# Mutating a minibinder against a Bacteroidales response regulator receiver protein

The target was a response regulator receiver protein from Bacteroidales, possibly a single domain of it. The site was a largely nonpolar patch formed by a helix near the N-terminus and a loop farther along the chain.

Target sequence: MTKQGTILIVDDNKGVLAAIDMLLSGTFKKVITISNPNRIPAMLETENIDVVLLDMNFSSGINNGNEGIFWLGEIRKISNDLPVVLFTAYADIELAVKTVKEGATDFVVKPWDNAKLIATLLSAYRLRQSQTEVKQLRKNEESIRAVCIRIFS

Starting minibinder, 92 residues: GDDDREERRRLRKRYLKEAKELADEAEKLIKKMKDPENKKKAPKIYKILKKELDKLEDDDDDGDDDDVFELLLFFTMLQIMIEYVKKRIKEQ

Binder helix 3 lay across the target's Val16, Ala19, Met22, Pro111 and Trp112, with helix 2 alongside on Lys14, Ala18 and Met22. All structures and outcomes here came from prediction, with nothing measured in an assay. Each step mutated the baseline, the best binder so far, and only improvements were carried forward.

## 1. Ile80 and Tyr84

With valine in place of Ile80 and leucine in place of Tyr84, predicted binding was far weaker. No reliable pose emerged. Ile80 had nestled among the target's Ala19, Met22, Leu23, Trp112 and Asn114, while Tyr84 covered Met22. Shrinking both probably left this patch underfilled.

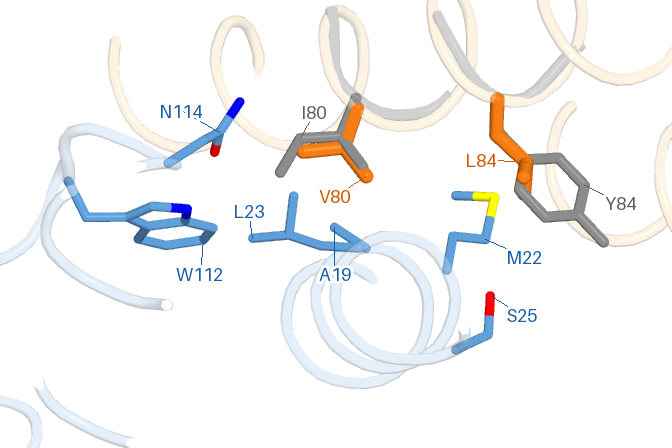
Val80 and Leu84, overlaid on the baseline pose near target Met22, Leu23 and Trp112, with old side chains gray, new ones orange and target residues blue. These views use one predicted model apiece and draw its polar contacts as dashes; the text follows the consensus of the predictions, so the two can differ.

## 2. Leu49, Leu73 and Tyr84

Valine in place of Leu49, phenylalanine in place of Leu73 and lysine in place of Tyr84 made a much poorer predicted binder. Its placement was uncertain. Leu49 had only grazed target Gly15, but Leu73 had rested against Val16, Pro111 and Trp112, where a rigid ring might not fit. Lysine also traded an aromatic cover over Met22 for a charge.

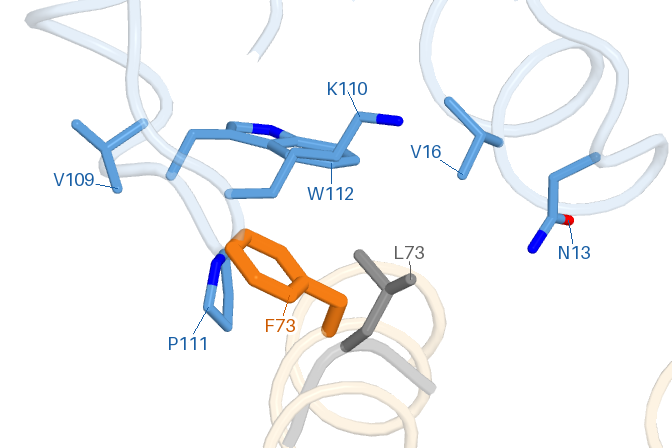
Phe73, overlaid on the baseline pose near target Val16, Pro111 and Trp112.

## 3. Glu6 and Glu52

Glutamine in place of both Glu6 and Glu52 was predicted to boost binding. Neither glutamate had made a steady contact. Gln6, on helix 1, still made none, but Gln52 hydrogen-bonded to target Asn13. An amide can donate as well as accept hydrogen bonds, making this the likelier source of the gain. Both mutations entered the baseline.

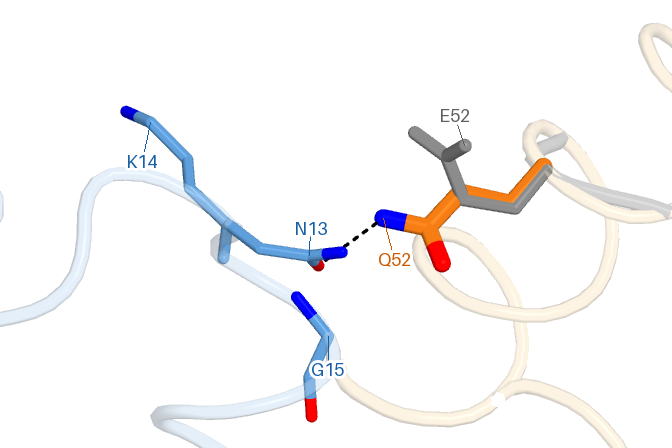
Gln52 beside target Asn13, Lys14 and Gly15.

## 4. Thr76 and Tyr84

Predicted binding fell sharply with valine in place of Thr76 and lysine in place of Tyr84. The complex could not be modelled with confidence. Valine is close in shape to the threonine that had touched target Trp112, so I suspected the loss of the ring over Met22 more.

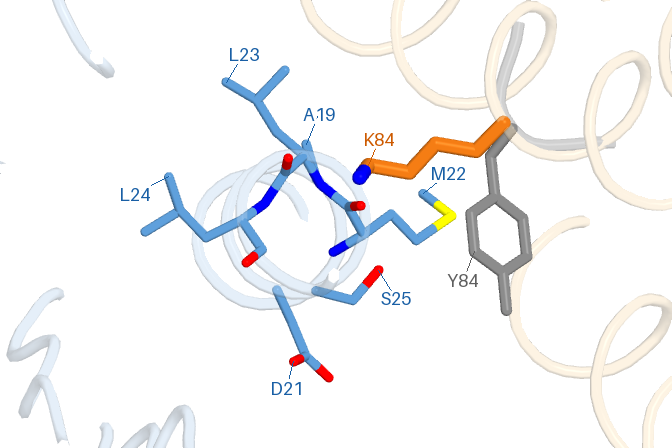
Lys84, overlaid on the baseline pose near target Asp21, Met22 and Leu23.

## 5. Leu72 and Leu73

Lysine in place of Leu72, with phenylalanine in place of Leu73, was predicted to diminish binding greatly. No dependable pose remained. Leu72 had only brushed target Pro111, whereas Leu73 had been seated on Val16 and Trp112. Either the new charge or the bulkier ring could have been responsible.

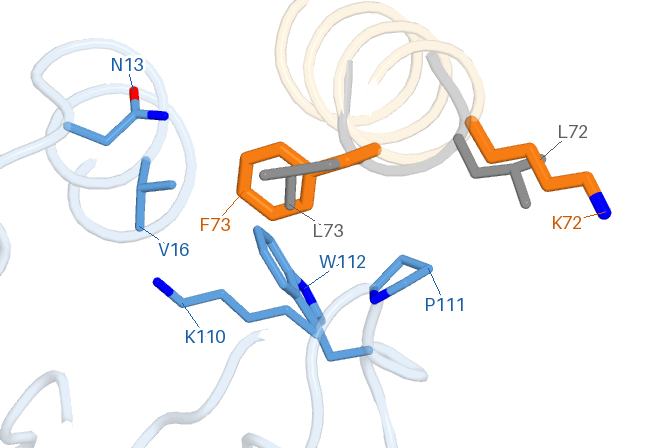
Lys72 and Phe73 near target Val16, Pro111 and Trp112.

## 6. Phe69, Ile80 and Tyr84

Tyrosine in place of Phe69, alanine in place of Ile80 and phenylalanine in place of Tyr84 gave a far poorer predicted binder. Tyr69 kept target Lys110 and Pro111 but lost Ala89, and Phe84 stayed on Met22. Ala80 lost Leu23 and Trp112 and scarcely reached its other neighbours, which looked like the main cost. Binder Lys41 also lost a salt bridge to target Asp21. New contacts from binder Leu73 to target Lys110 and binder Glu83 to target Asn114 did not compensate.

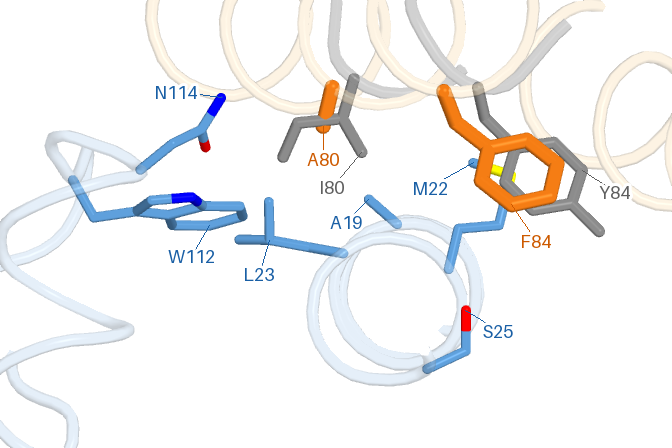
Ala80 and Phe84 near target Ala19, Met22, Leu23 and Trp112.

## 7. Phe69, Ile80 and Met81

With tyrosine in place of both Phe69 and Ile80, and leucine in place of Met81, predicted binding was much weaker. The model found no convincing arrangement. A tyrosine may have been too large for the space between target Ala19, Leu23 and Trp112, though the three mutations could not be separated.

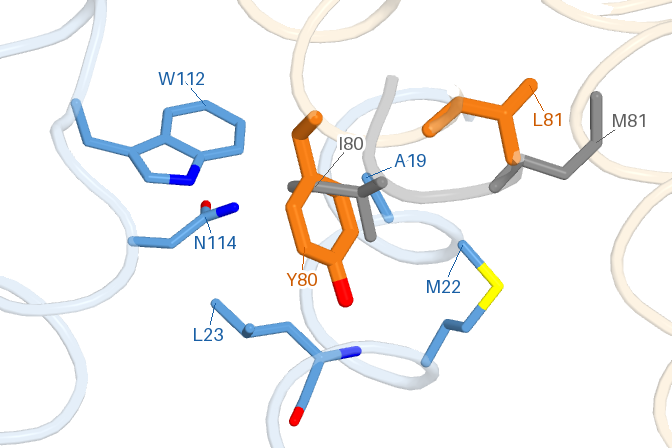
Tyr80 and Leu81 near target Ala19, Met22, Leu23 and Trp112.

## 8. Leu72 and Ile80

Glutamine in place of Leu72 and methionine in place of Ile80 were predicted to diminish binding severely. The pose became unreliable. Methionine preserved the nonpolar character at 80, so isoleucine's compact, branched shape may have mattered, unless the polar residue near target Pro111 was to blame.

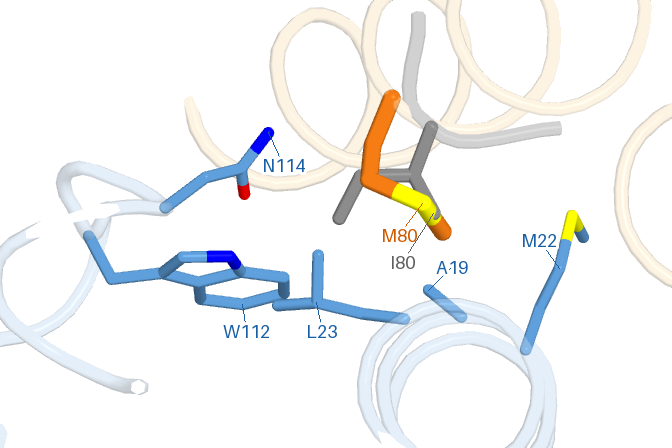
Met80 among target Ala19, Met22, Leu23, Trp112 and Asn114.

## 9. Gln52, Thr76 and Ile80

A much poorer predicted binder resulted from leucine in place of both Gln52 and Ile80, with phenylalanine in place of Thr76. It could not be placed confidently. Leu52 had no amide to offer target Asn13, Phe76 may have crowded Trp112, and Leu80 moved the branch point of a closely surrounded side chain.

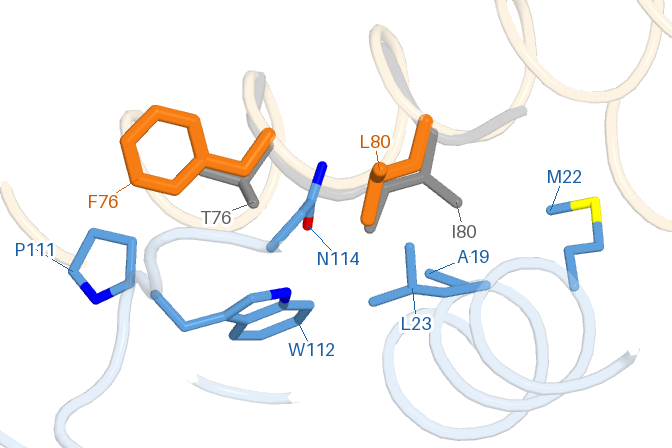
Phe76 and Leu80, overlaid on the baseline pose near target Leu23, Pro111 and Trp112.

## 10. Thr76 and Tyr84

Isoleucine in place of Thr76 and tryptophan in place of Tyr84 left predicted binding essentially unchanged. Ile76 kept target Trp112 and reached Pro111, as did binder Leu72, while Trp84 still covered Met22. A branched residue at 76 and a larger ring at 84 thus seemed tolerated, but neither was kept.

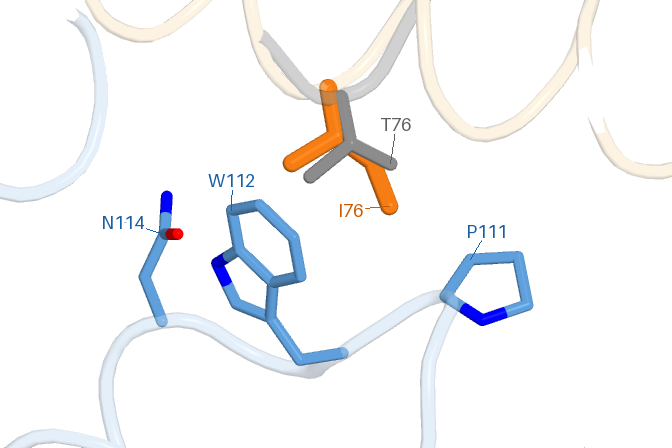
Ile76 beside target Pro111, Trp112 and Asn114.

## 11. Met81

Leucine in place of Met81 made a better predicted binder. Both side chains lay against target Met22, and binder Lys41 now leaned on that methionine too, giving up its salt bridge to Asp21. The less flexible leucine perhaps fitted Met22 more snugly. It joined the baseline, and its success alone pointed to the tyrosines as the trouble in step 7.

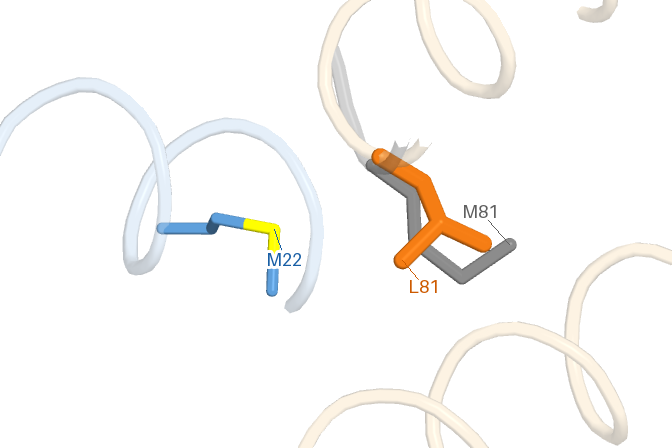
Leu81 beside target Met22.

## 12. Lys41 and Ile48

Predicted binding was weaker with methionine in place of both Lys41 and Ile48. Met41 made no lasting contact where lysine had touched target Met22. Met48 kept Lys14 and added Gly15, so extra contact there did not ensure a gain.

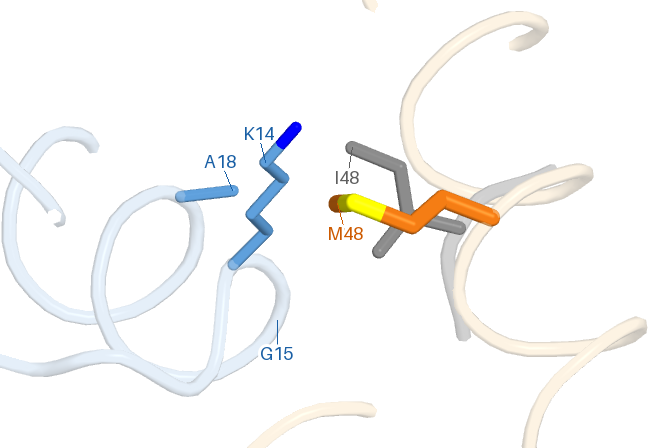
Met48 near target Lys14, Gly15 and Ala18.

## 13. Leu49 and Met77

Isoleucine in place of Leu49 and asparagine in place of Met77 were predicted to diminish binding drastically. No trustworthy pose was found. Leu49 had by now settled on target Gly15, and Met77 had spanned Gly15, Val16 and Ala19. A short, polar asparagine was probably ill suited to covering those small nonpolar residues.

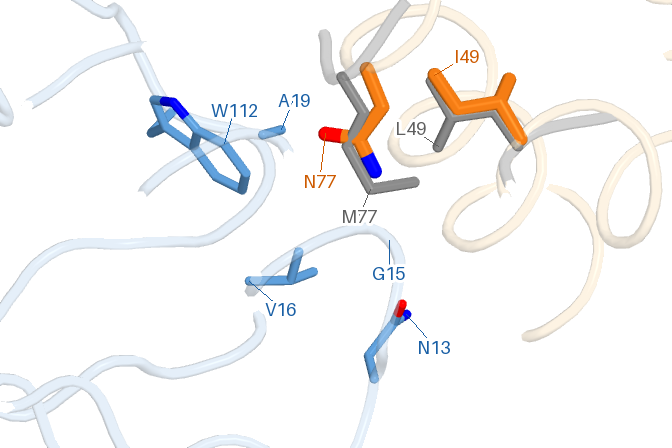
Ile49 and Asn77, overlaid on the baseline pose near target Gly15, Val16 and Ala19.

## 14. Leu73

Phenylalanine in place of Leu73, this time alone, produced a far poorer predicted binder. Again the pose was uncertain. The space beside target Val16 and Trp112 apparently took a leucine but not this ring, which could by itself have explained steps 2 and 5.

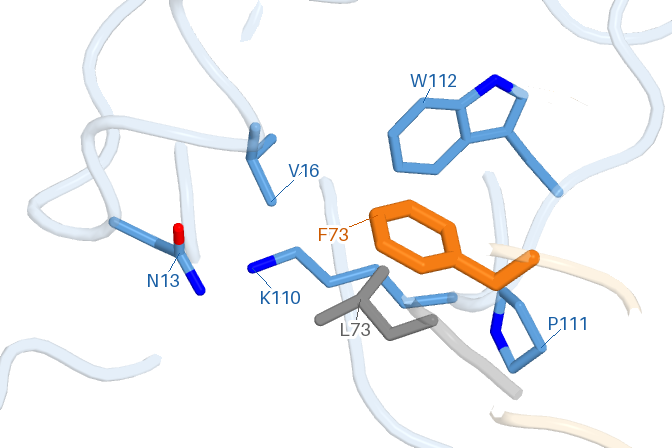
Phe73 near target Val16, Pro111 and Trp112.

## 15. Ile48 and Leu72

With threonine in place of Ile48 and valine in place of Leu72, predicted binding was far weaker. Thr48 still met target Lys14, binder Val72 and Leu73 both engaged Pro111, and binder Lys41 left Met22. These modest shifts did not explain so large a drop.

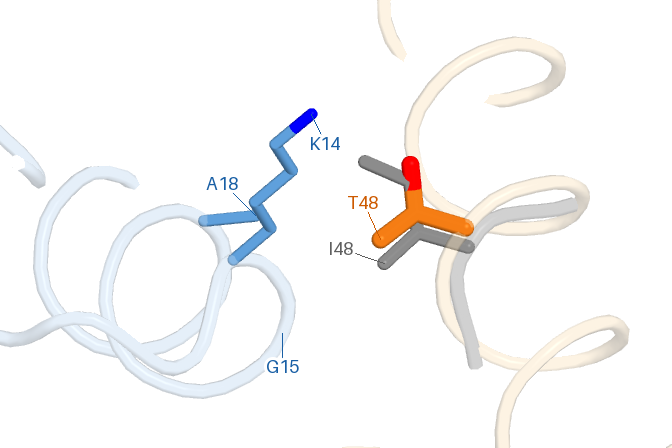
Thr48 near target Lys14, Gly15 and Ala18.

## 16. Ile45, Asp58 and Thr76

Threonine in place of Ile45, alanine in place of Asp58 and valine in place of Thr76 gave stronger predicted binding. Thr45 retained target Ala18 and Met22, Val76 retained Trp112, and position 58 still had no steady contact. Binder Lys41 regained its salt bridge to target Asp21, and binder Leu73 picked up Pro111. No single mutation could be credited, and all three were kept. Valine's tolerance here supported blaming Lys84 in step 4.

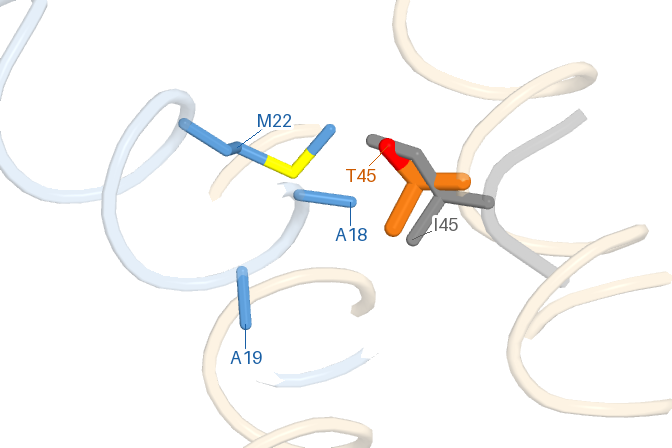
Thr45 near target Ala18, Ala19 and Met22.

## 17. Ile48 and Leu81

Methionine in place of Ile48 and tyrosine in place of Leu81 made a much poorer predicted binder. It had no well-defined pose. Tyrosine may have crowded target Met22, already ringed by binder side chains, although Met48, replacing the contact with target Lys14, had also featured in the loss at step 12.

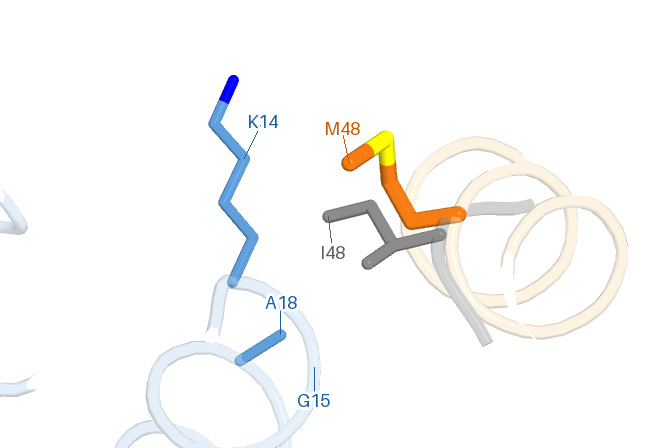
Met48, overlaid on the baseline pose near target Lys14, Gly15 and Ala18.

## The final design

The best design came from step 16 and carried Gln6, Thr45, Gln52, Ala58, Val76 and Leu81. Its interface was modelled confidently, and its predicted binding was far stronger than at the start.

Final sequence: GDDDRQERRRLRKRYLKEAKELADEAEKLIKKMKDPENKKKAPKTYKILKKQLDKLEADDDDGDDDDVFELLLFFVMLQILIEYVKKRIKEQ

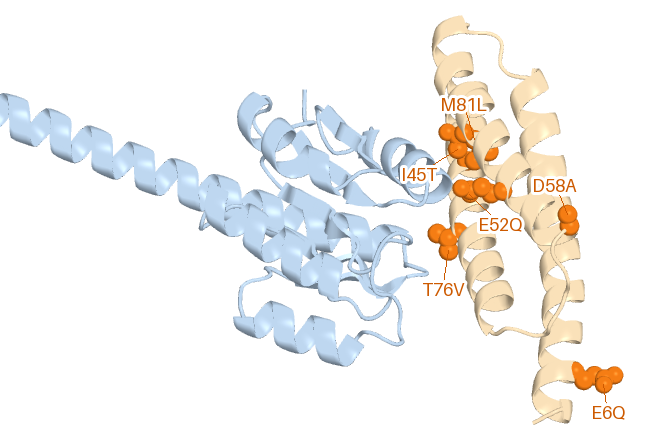
The final complex, with the target pale blue, the binder pale orange and side chains that differ from the start as orange spheres.

## What this target wanted

The predictions favored closely fitted nonpolar side chains along binder helix 3. These were Phe69 on target Ala89, Lys110 and Pro111; Leu73 and a small branched residue at 76 against Trp112; Met77 over Gly15, Val16 and Ala19; and Ile80 among Ala19, Met22, Leu23 and Trp112. Target Met22 was best served by leucine at 81 and an aromatic ring at 84.

On helix 2, they favored Lys41 pairing with target Asp21, Thr45 on Ala18 and Met22, Ile48 on Lys14, Leu49 on Gly15, and an amide at 52 for Asn13.

The clearest thing to avoid was phenylalanine at 73. The predictions also disfavored any tested replacement of Ile48, Leu72 or Ile80, asparagine at 77, rings at 76 or 81, and nonaromatic residues at 84, though each of these was tried only alongside other mutations.